A binder for this site has to cover greasy side chains, among them a methionine and tryptophans, while also satisfying the acidic groups and backbone of neighboring loops. Burying nonpolar surface generally pays, but burying a polar group without a partner costs energy. The target is an RNA ligase domain-containing protein from Actinomycetes, possibly just one domain of it, and the binder is a nanobody of 125 residues. Every structure and outcome here is computed, and none is measured.

Target: MQKIPTVFVRDFDNNPAPVLPKVTPGCEWVLTGEGQATRKYDGTCVMLDEAGKWWARREVKPRKPEPPNYIALSVDTETGKTIGWEPIGQSSFAKFHAEALQAAGSSEWTAGTFELIGPKVNGNPEGGDVHRLVEHAAAQHVSVPELTFEGIGSTVLALAAVDGCEGIVWHHPDGRMAKIKARDFPKT

Starting nanobody: QVQLVESGGGSVQAGGSLRLSCAASGTISSIYRMGWFRQAPGKEREGVAALYTSDGSTYYADSVKGRFTVSLDNAKNTVYLQMNSLKPEDTALYYCAAGRSNSYNLFEPLLFAYWGQGTQVTVSA

Modelled complex:
Amino acid sequence: MQKIPTVFVRDFDNNPAPVLPKVTPGCEWVLTGEGQATRKYDGTCVMLDEAGKWWARREVKPRKPEPPNYIALSVDTETGKTIGWEPIGQSSFAKFHAEALQAAGSSEWTAGTFELIGPKVNGNPEGGDVHRLVEHAAAQHVSVPELTFEGIGSTVLALAAVDGCEGIVWHHPDGRMAKIKARDFPKT
Amino acid sequence: QVQLVESGGGSVQAGGSLRLSCAASGTISSIYRMGWFRQAPGKEREGVAALYTSDGSTYYADSVKGRFTVSLDNAKNTVYLQMNSLKPEDTALYYCAAGRSNSYNLFEPLLFAYWGQGTQVTVSA
């Protein structure tokens, strides 16, 4: 599972389920300012390691075995879900990652994490016609003046209105992420 | 090429303190992350404390927050780990590590290119 938690709790009594002014448990670090906010590119996470090998993020449900060559990052003992890395070659995204590398031509990639986006990734929410890699460290930073429900809501709705930005992703230095989308907020 | 040399490990009673040092030499201008990992017998290696060399921002594992402090002396190219209020659970082989990536995930070992030999820390009850 490559989904990132939403910063605020969803209202499950509605469809679609908008967010409520209540922080999701485990996302409090966003409101305390521990994360770096960036423009959300909606795809899947891959990593280039220091040895020059590519990895895909992979979630493992409690009732499923870990895939071969898997490196666990964390295990939630309450839900039993594991998040970690698997070699890109065994990932369902392998072909699309290879296309993204080919499309970039002779690029020199630095070790780090990237968002893989494009036509065959998660329903192509970015709307592009080619697979691409967006470096997380180089992703457009977003200034969020007030780290509150209203402040975050105002910021993400303004970004959507101005340049079609889908949302915000916060990156914690320990590898945690959290997201919010403009469409997560109730319409006025 | 970067070489990392740890020192300062040893044995201590619970509640005691130790200070680990890691001197870096070589092509250190390319290093953007430095930190400490540990591995206890029968356990996986885990991140303990790390920093970005560009701005000195520090990050800690939850199990050591408030007890451990990581710091960098740029003049000596040396990273330190001050370990206070030590517990038997802190017993492990401690590794210094350095990497070239400025990416997030300061506790991702695959984003560290250089590793020290390790220094043992033993905390007795």

Numbering runs sequentially along each chain and follows no antibody scheme. Changes are always in the binder, whose starting contacts come mostly from its CDR3 loop. Each mutant is built from and compared with the reference, the best design so far, which at first is the starting nanobody.

S103G+Y104W alters adjacent CDR3 residues. S103 rests on target G112 and hydrogen-bonds to target T113, while Y104 lies against the target's Q36, H136, A137 and H171. Computed binding goes down. Glycine only grazes target A137, and tryptophan trades that residue for target T38. Losing the serine hydroxyl is a plausible cost, though the larger ring may share the blame.

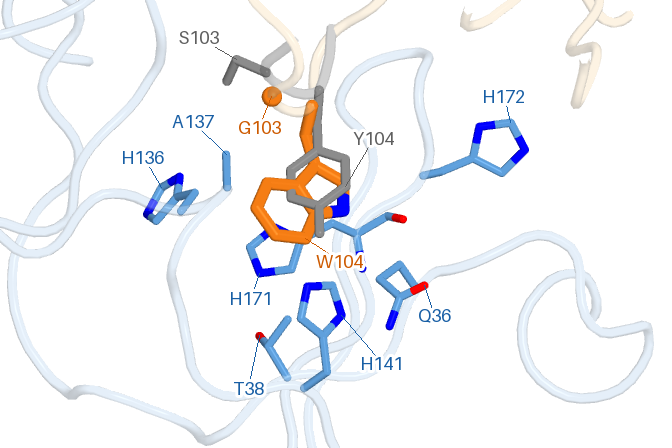
S103G+Y104W near target Q36, T38, H136, A137 and H171, with old side chains gray, new ones orange and target residues blue. These views use one predicted model apiece and draw its polar contacts as dashes; the text follows the consensus of the predictions, so the two can differ.

S101D puts an acid on a CDR3 serine that touches target A111 and hydrogen-bonds to its backbone, while its own backbone bonds to target E50. Computed binding goes down sharply, and no reliable complex emerges. Aspartate probably cannot replace the hydroxyl as a donor, and it brings negative charge close to E50.

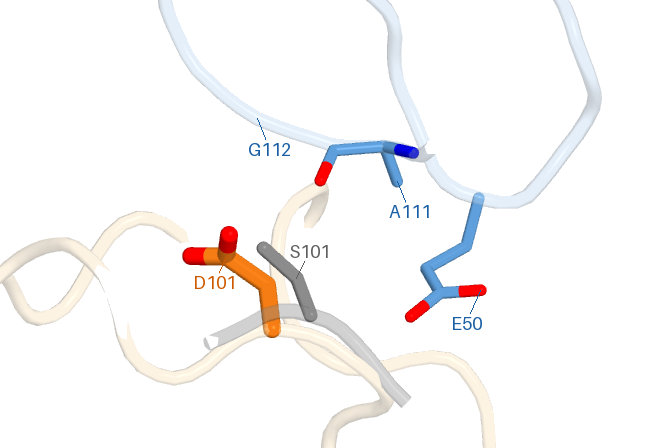
S101D, overlaid on the reference pose, with target E50, A111 and G112.

Y104T, made alone, removes the ring lying across target Q36, H136, A137 and H171. The result is a drop in computed binding. Threonine keeps Q36 and H171 and hydrogen-bonds to target T113, and binder Y52 and Y59 gain contacts. However, H136 and A137 are released, and binder S101 and L106 lose backbone bonds to target E50 and P173. The new contacts apparently do not repay these losses.

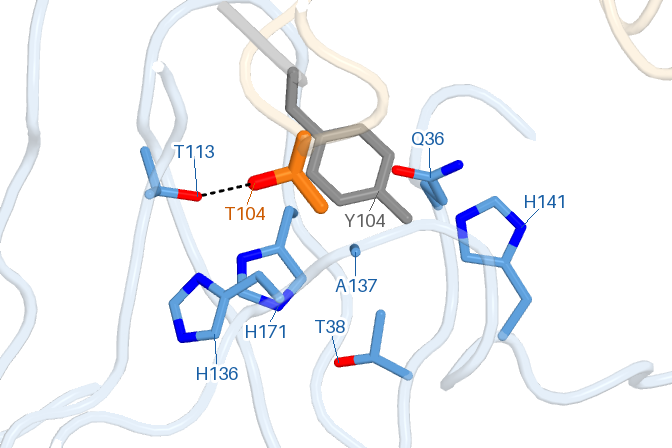
Y104T with target Q36, T113, H136, A137 and H171.

S101I tries a hydrocarbon in place of the serine bonded to target A111 and E50. Computed binding goes far down, leaving no trustworthy pose. Since an uncharged replacement also fares badly, the position seems to need small size, a hydroxyl, or both.

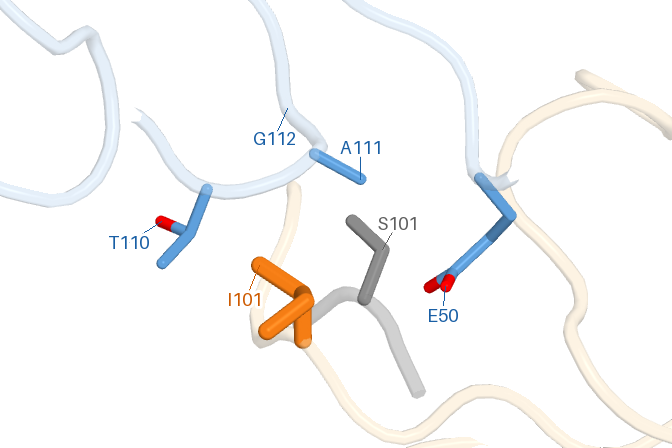
S101I beside target E50, T110, A111 and G112.

In Y59E+S103N, the CDR2 tyrosine resting on target P173 becomes an acid, and the serine at target G112 and T113 becomes an amide. Computed binding goes down steeply, with no dependable placement of the binder. Glutamate could be unwelcome near target E34, or asparagine could be too long; the pair cannot separate these ideas.

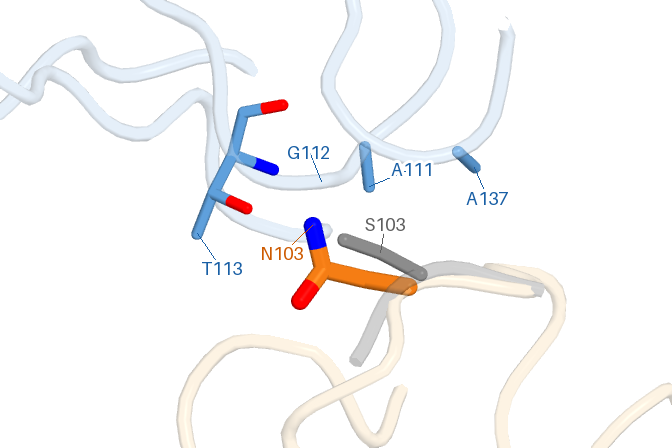
S103N, overlaid on the reference pose, with target A111, G112, T113 and A137.

Y52H+L110W changes a CDR2 tyrosine that only brushes target P173, and a CDR3 leucine that sits against target M47 and W55 with its backbone bonded to target E50. A large fall in computed binding follows, and the pose is uncertain. Tryptophan may overfill the space that leucine occupies, although the histidine cannot be cleared.

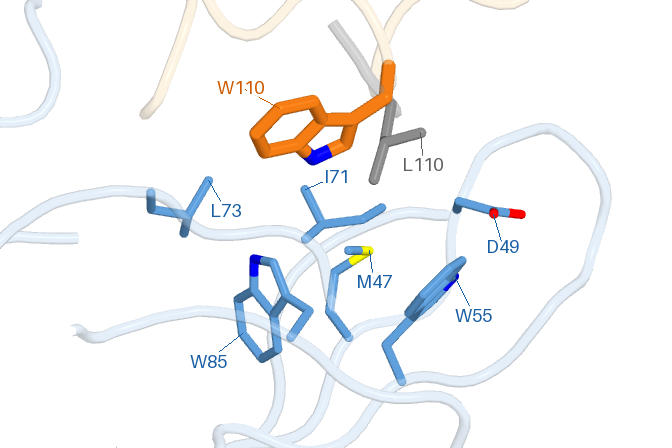
L110W among target M47, D49, W55, I71 and W85.

Y52S+Y104L replaces both the tyrosine at the edge of target P173 and the one spanning target Q36, H136, A137 and H171. Here computed binding goes down. S52 has no lasting contact, L104 keeps only Q36 and H171, and binder S103 loses its hold on target G112 and T113. Position 104 may influence how its neighbor sits, but Y52S could also contribute.

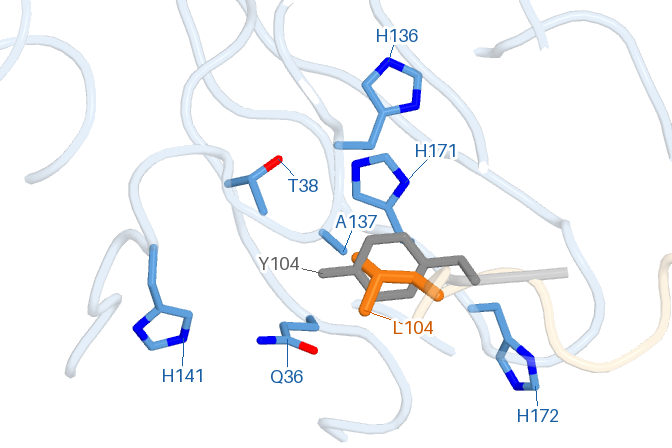
Y104L with target Q36, H136, A137 and H171.

Y52S+F112A shrinks two lightly engaged aromatics: Y52 beside target P173, and CDR3's F112, which skims target E50. Computed binding goes down relative to the reference. S52 makes no steady contact and the new alanine still skims E50. Binder Y104 gains target H141, but binder R100 and S101 lose their backbone bonds to E50, and S101 no longer packs against target A111. One of the removed rings may help support the loop.

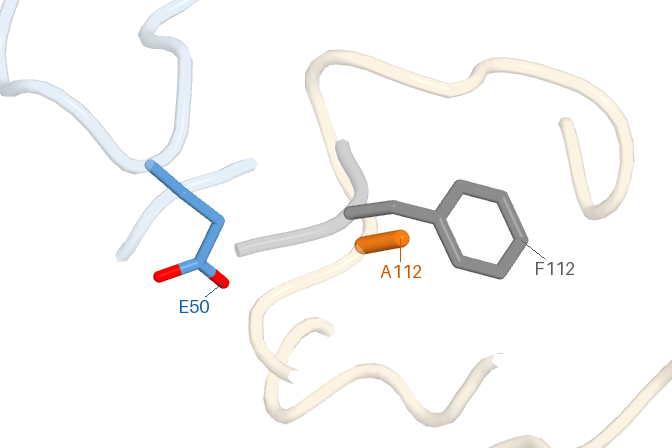
F112A near target E50.

G99Y+N105D affects a CDR3 glycine in glancing contact with target E50, and an asparagine that touches target G175 and pairs its backbone with that of target P173. Computed binding goes down heavily, and the complex cannot be placed with confidence. A ring may not fit where glycine was, and a carboxylate may be costly to bury near target D174.

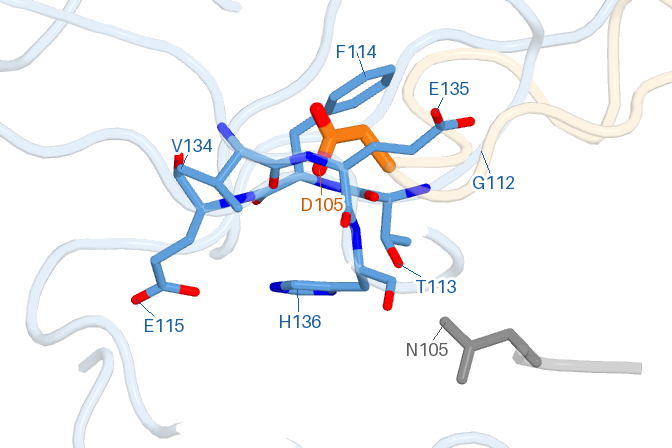
N105D, overlaid on the reference pose, with target G112, T113, E115 and H136.

S101V+S103F replaces the serines that hydrogen-bond to target A111 and T113 with nonpolar residues. This sends computed binding far down, without a credible pose. Both changes remove a hydroxyl and add bulk. The result agrees with the earlier changes at 101, but says little about phenylalanine alone.

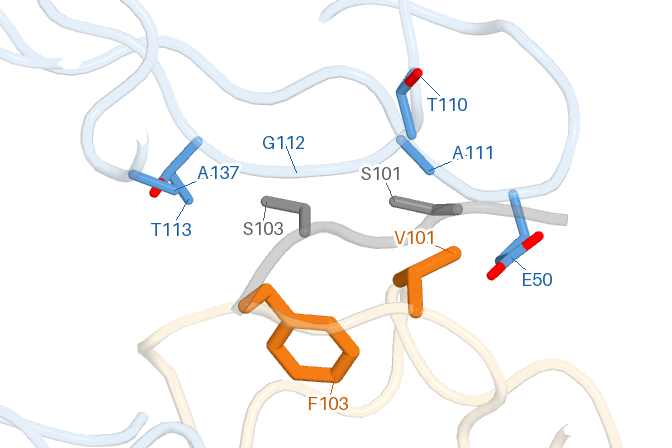
S101V+S103F with target E50, A111, G112, T113 and A137.

L111D changes the CDR3 leucine nestled among target M47, A111 and G112. Computed binding goes down by a wide margin, and no convincing arrangement is found. The likely reason is that aspartate gives up hydrophobic contact and must shed water in a nonpolar spot, close to the target's acidic D49 and E50.

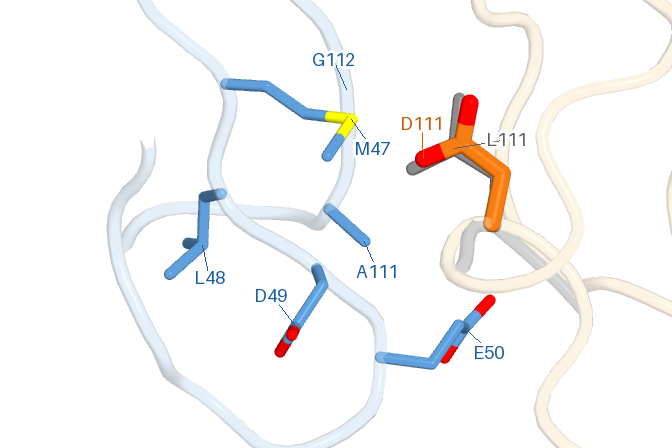
L111D, overlaid on the reference pose, with target M47, D49, E50, A111 and G112.

N105P+F107R alters the asparagine at target P173 and G175, and a CDR3 phenylalanine lightly touching target P173 and D174. Computed binding goes down severely, and the binding mode is unresolved. Proline restricts the backbone and lacks an amide hydrogen, while arginine replaces a ring with a flexible charge. Either could upset this stretch of loop.

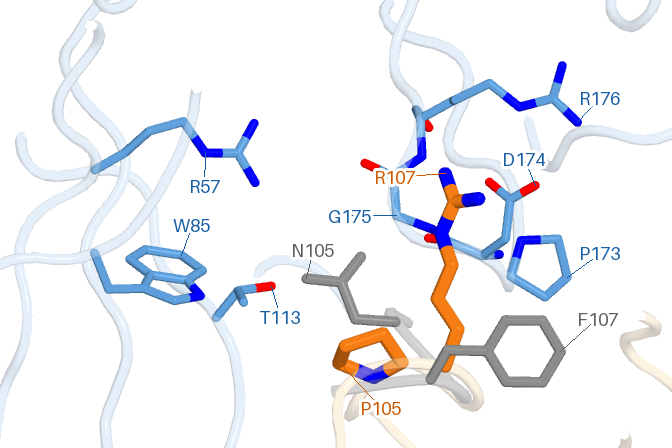
N105P+F107R, overlaid on the reference pose, with target W85, P173, D174 and G175.

N105I puts a branched hydrocarbon on the residue that touches target G175 and bonds to the backbone of target P173. Computed binding goes up, and this mutant becomes the reference. Isoleucine lies against target W85, T113 and G175, and binder Y59 gains a hydrogen bond to target Q36. The bond from 105 to P173 disappears, as do the S101 backbone bond to target E50 and the S103 bond to the T113 backbone. Nonpolar burial against W85 appears to outweigh them.

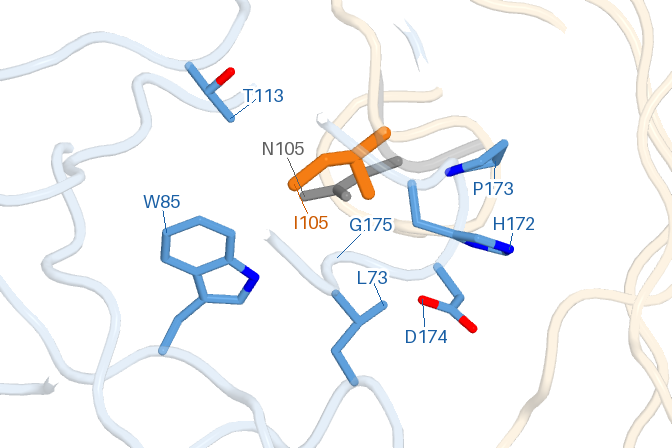
N105I with target L73, W85, T113, P173 and G175.

R100K+L110T is built on the N105I reference. CDR3's R100 forms a salt bridge with target E50, and L110 touches target M47, W55 and now I71. Computed binding goes down markedly, with no well-defined pose. Lysine keeps the charge but not arginine's bonding geometry, and threonine is shorter and more polar than leucine, so either may be responsible.

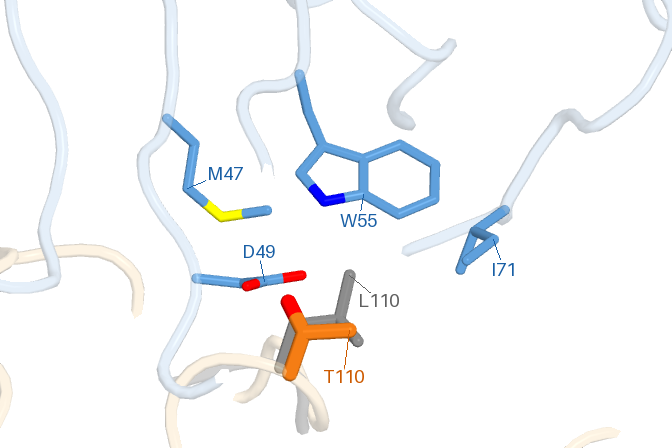
L110T, overlaid on the reference pose, with target M47, D49, W55 and I71.

L106F enlarges a CDR3 residue whose backbone hydrogen-bonds to that of target P173. The effect on computed binding is a large step down. That bond survives, and a like-charge approach between binder D62 and target E34 disappears. Yet neighboring binder F107 loses the backbone bond to P173 and the contact with target D174 that it has in the reference. The ring probably pushes this part of the loop out of position.

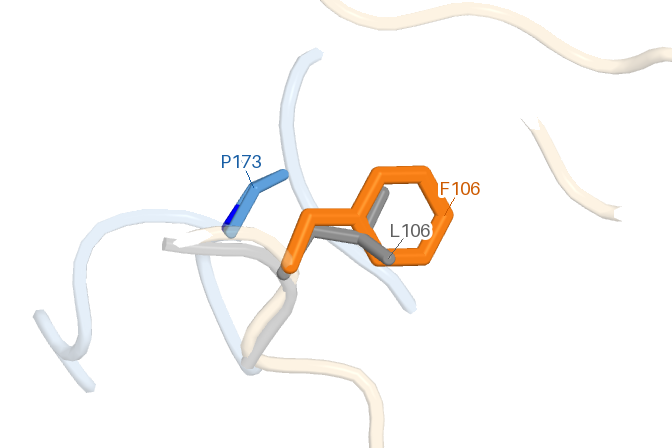
L106F beside target P173.

Y104P+F112Y replaces the tyrosine now covering target Q36, T38, H136, A137 and H171, and adds a hydroxyl to the phenylalanine skimming target E50. Computed binding goes up, so both changes join N105I in the reference. Proline retains Q36, H136 and H171, while Y112 remains marginal. Binder Y52 takes over from Y59 in hydrogen-bonding to Q36, and binder D62 forms a salt bridge with target R176, though R100 and S101 lose some packing. Proline may fix the loop in a suitable shape, but neither change is tested alone.

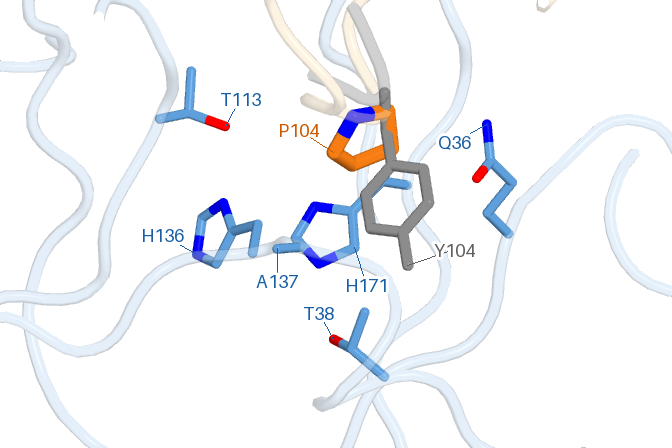
Y104P with target Q36, T38, H136, A137 and H171.

R33A+Y52I removes a CDR1 arginine with no lasting target contact, along with the tyrosine that now leans on and hydrogen-bonds to target Q36. With this pair computed binding goes up, and both changes are carried forward. A33 stays clear of the target and I52 only brushes Q36. Binder Y59 gains target G35, while binder I105 loses target G175. These contacts do not explain the gain.

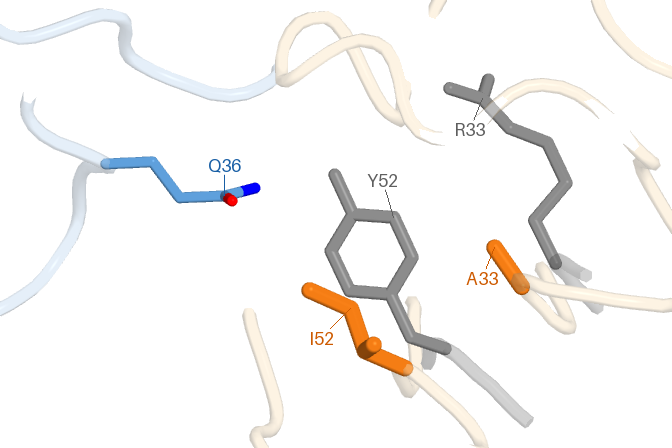
R33A+Y52I with target Q36.

S103G+Y112I strips the serine that touches target G112 and hydrogen-bonds to target T113, and replaces the ring at the fringe of target E50. Computed binding goes down dramatically, and no pose is reliable. The loss could reflect the missing hydroxyl, a floppier backbone or weaker loop support from position 112.

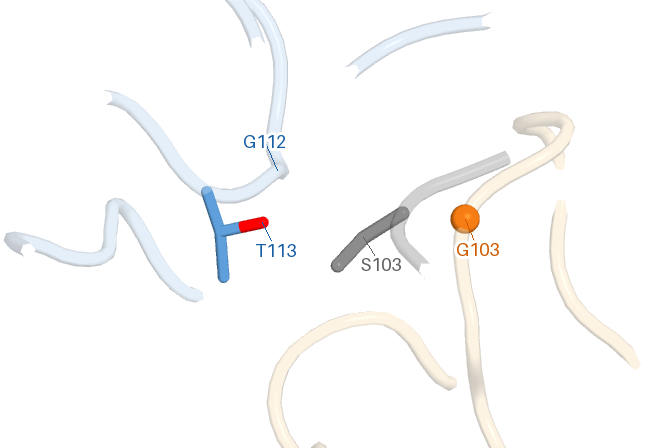
S103G, overlaid on the reference pose, with target G112 and T113.

The best design overall carries R33A+Y52I+Y104P+N105I+F112Y. Its computed binding is far above that of the starting nanobody, and its interface is predicted with confidence.

Final nanobody: QVQLVESGGGSVQAGGSLRLSCAASGTISSIYAMGWFRQAPGKEREGVAALITSDGSTYYADSVKGRFTVSLDNAKNTVYLQMNSLKPEDTALYYCAAGRSNSPILFEPLLYAYWGQGTQVTVSA

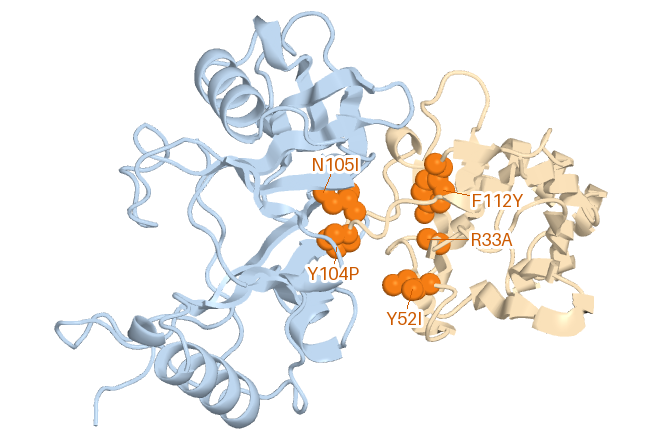
The final complex, with the target pale blue, the binder pale orange and side chains that differ from the start as orange spheres.

For this target, the predictions favor a CDR3 with well-fitted nonpolar side chains: binder I105 against target W85 and T113, L110 against target M47 and W55, and L111 against target M47, A111 and G112. The evidence is most direct for 105 and 111, each changed alone. Binder L106 and F107 bond through their backbones to target P173, and leucine is preferred to phenylalanine at 106.

Around these, the predictions favor small hydroxyl side chains, with binder S101 at target A111 and, less certainly, S103 at target T113. Binder R100 pairs with target E50, and binder E108, never changed, hydrogen-bonds to target W85. Proline suits the target's Q36, H136 and H171 patch from position 104, at least alongside binder Y112. At the rim, binder Y59 covers target E34 to Q36 and P173, while framework D62 and K65 form salt bridges with target R176 and E34. Binder positions 33 and 52 need little direct contact.

The predictions argue most clearly against an acid at binder 101 or 111, branched bulk at 101, a phenyl ring at 106 and threonine at 104. Replacing binder S103 or L110, or removing the ring at binder 112, also looks unfavorable, though that evidence comes only from paired changes.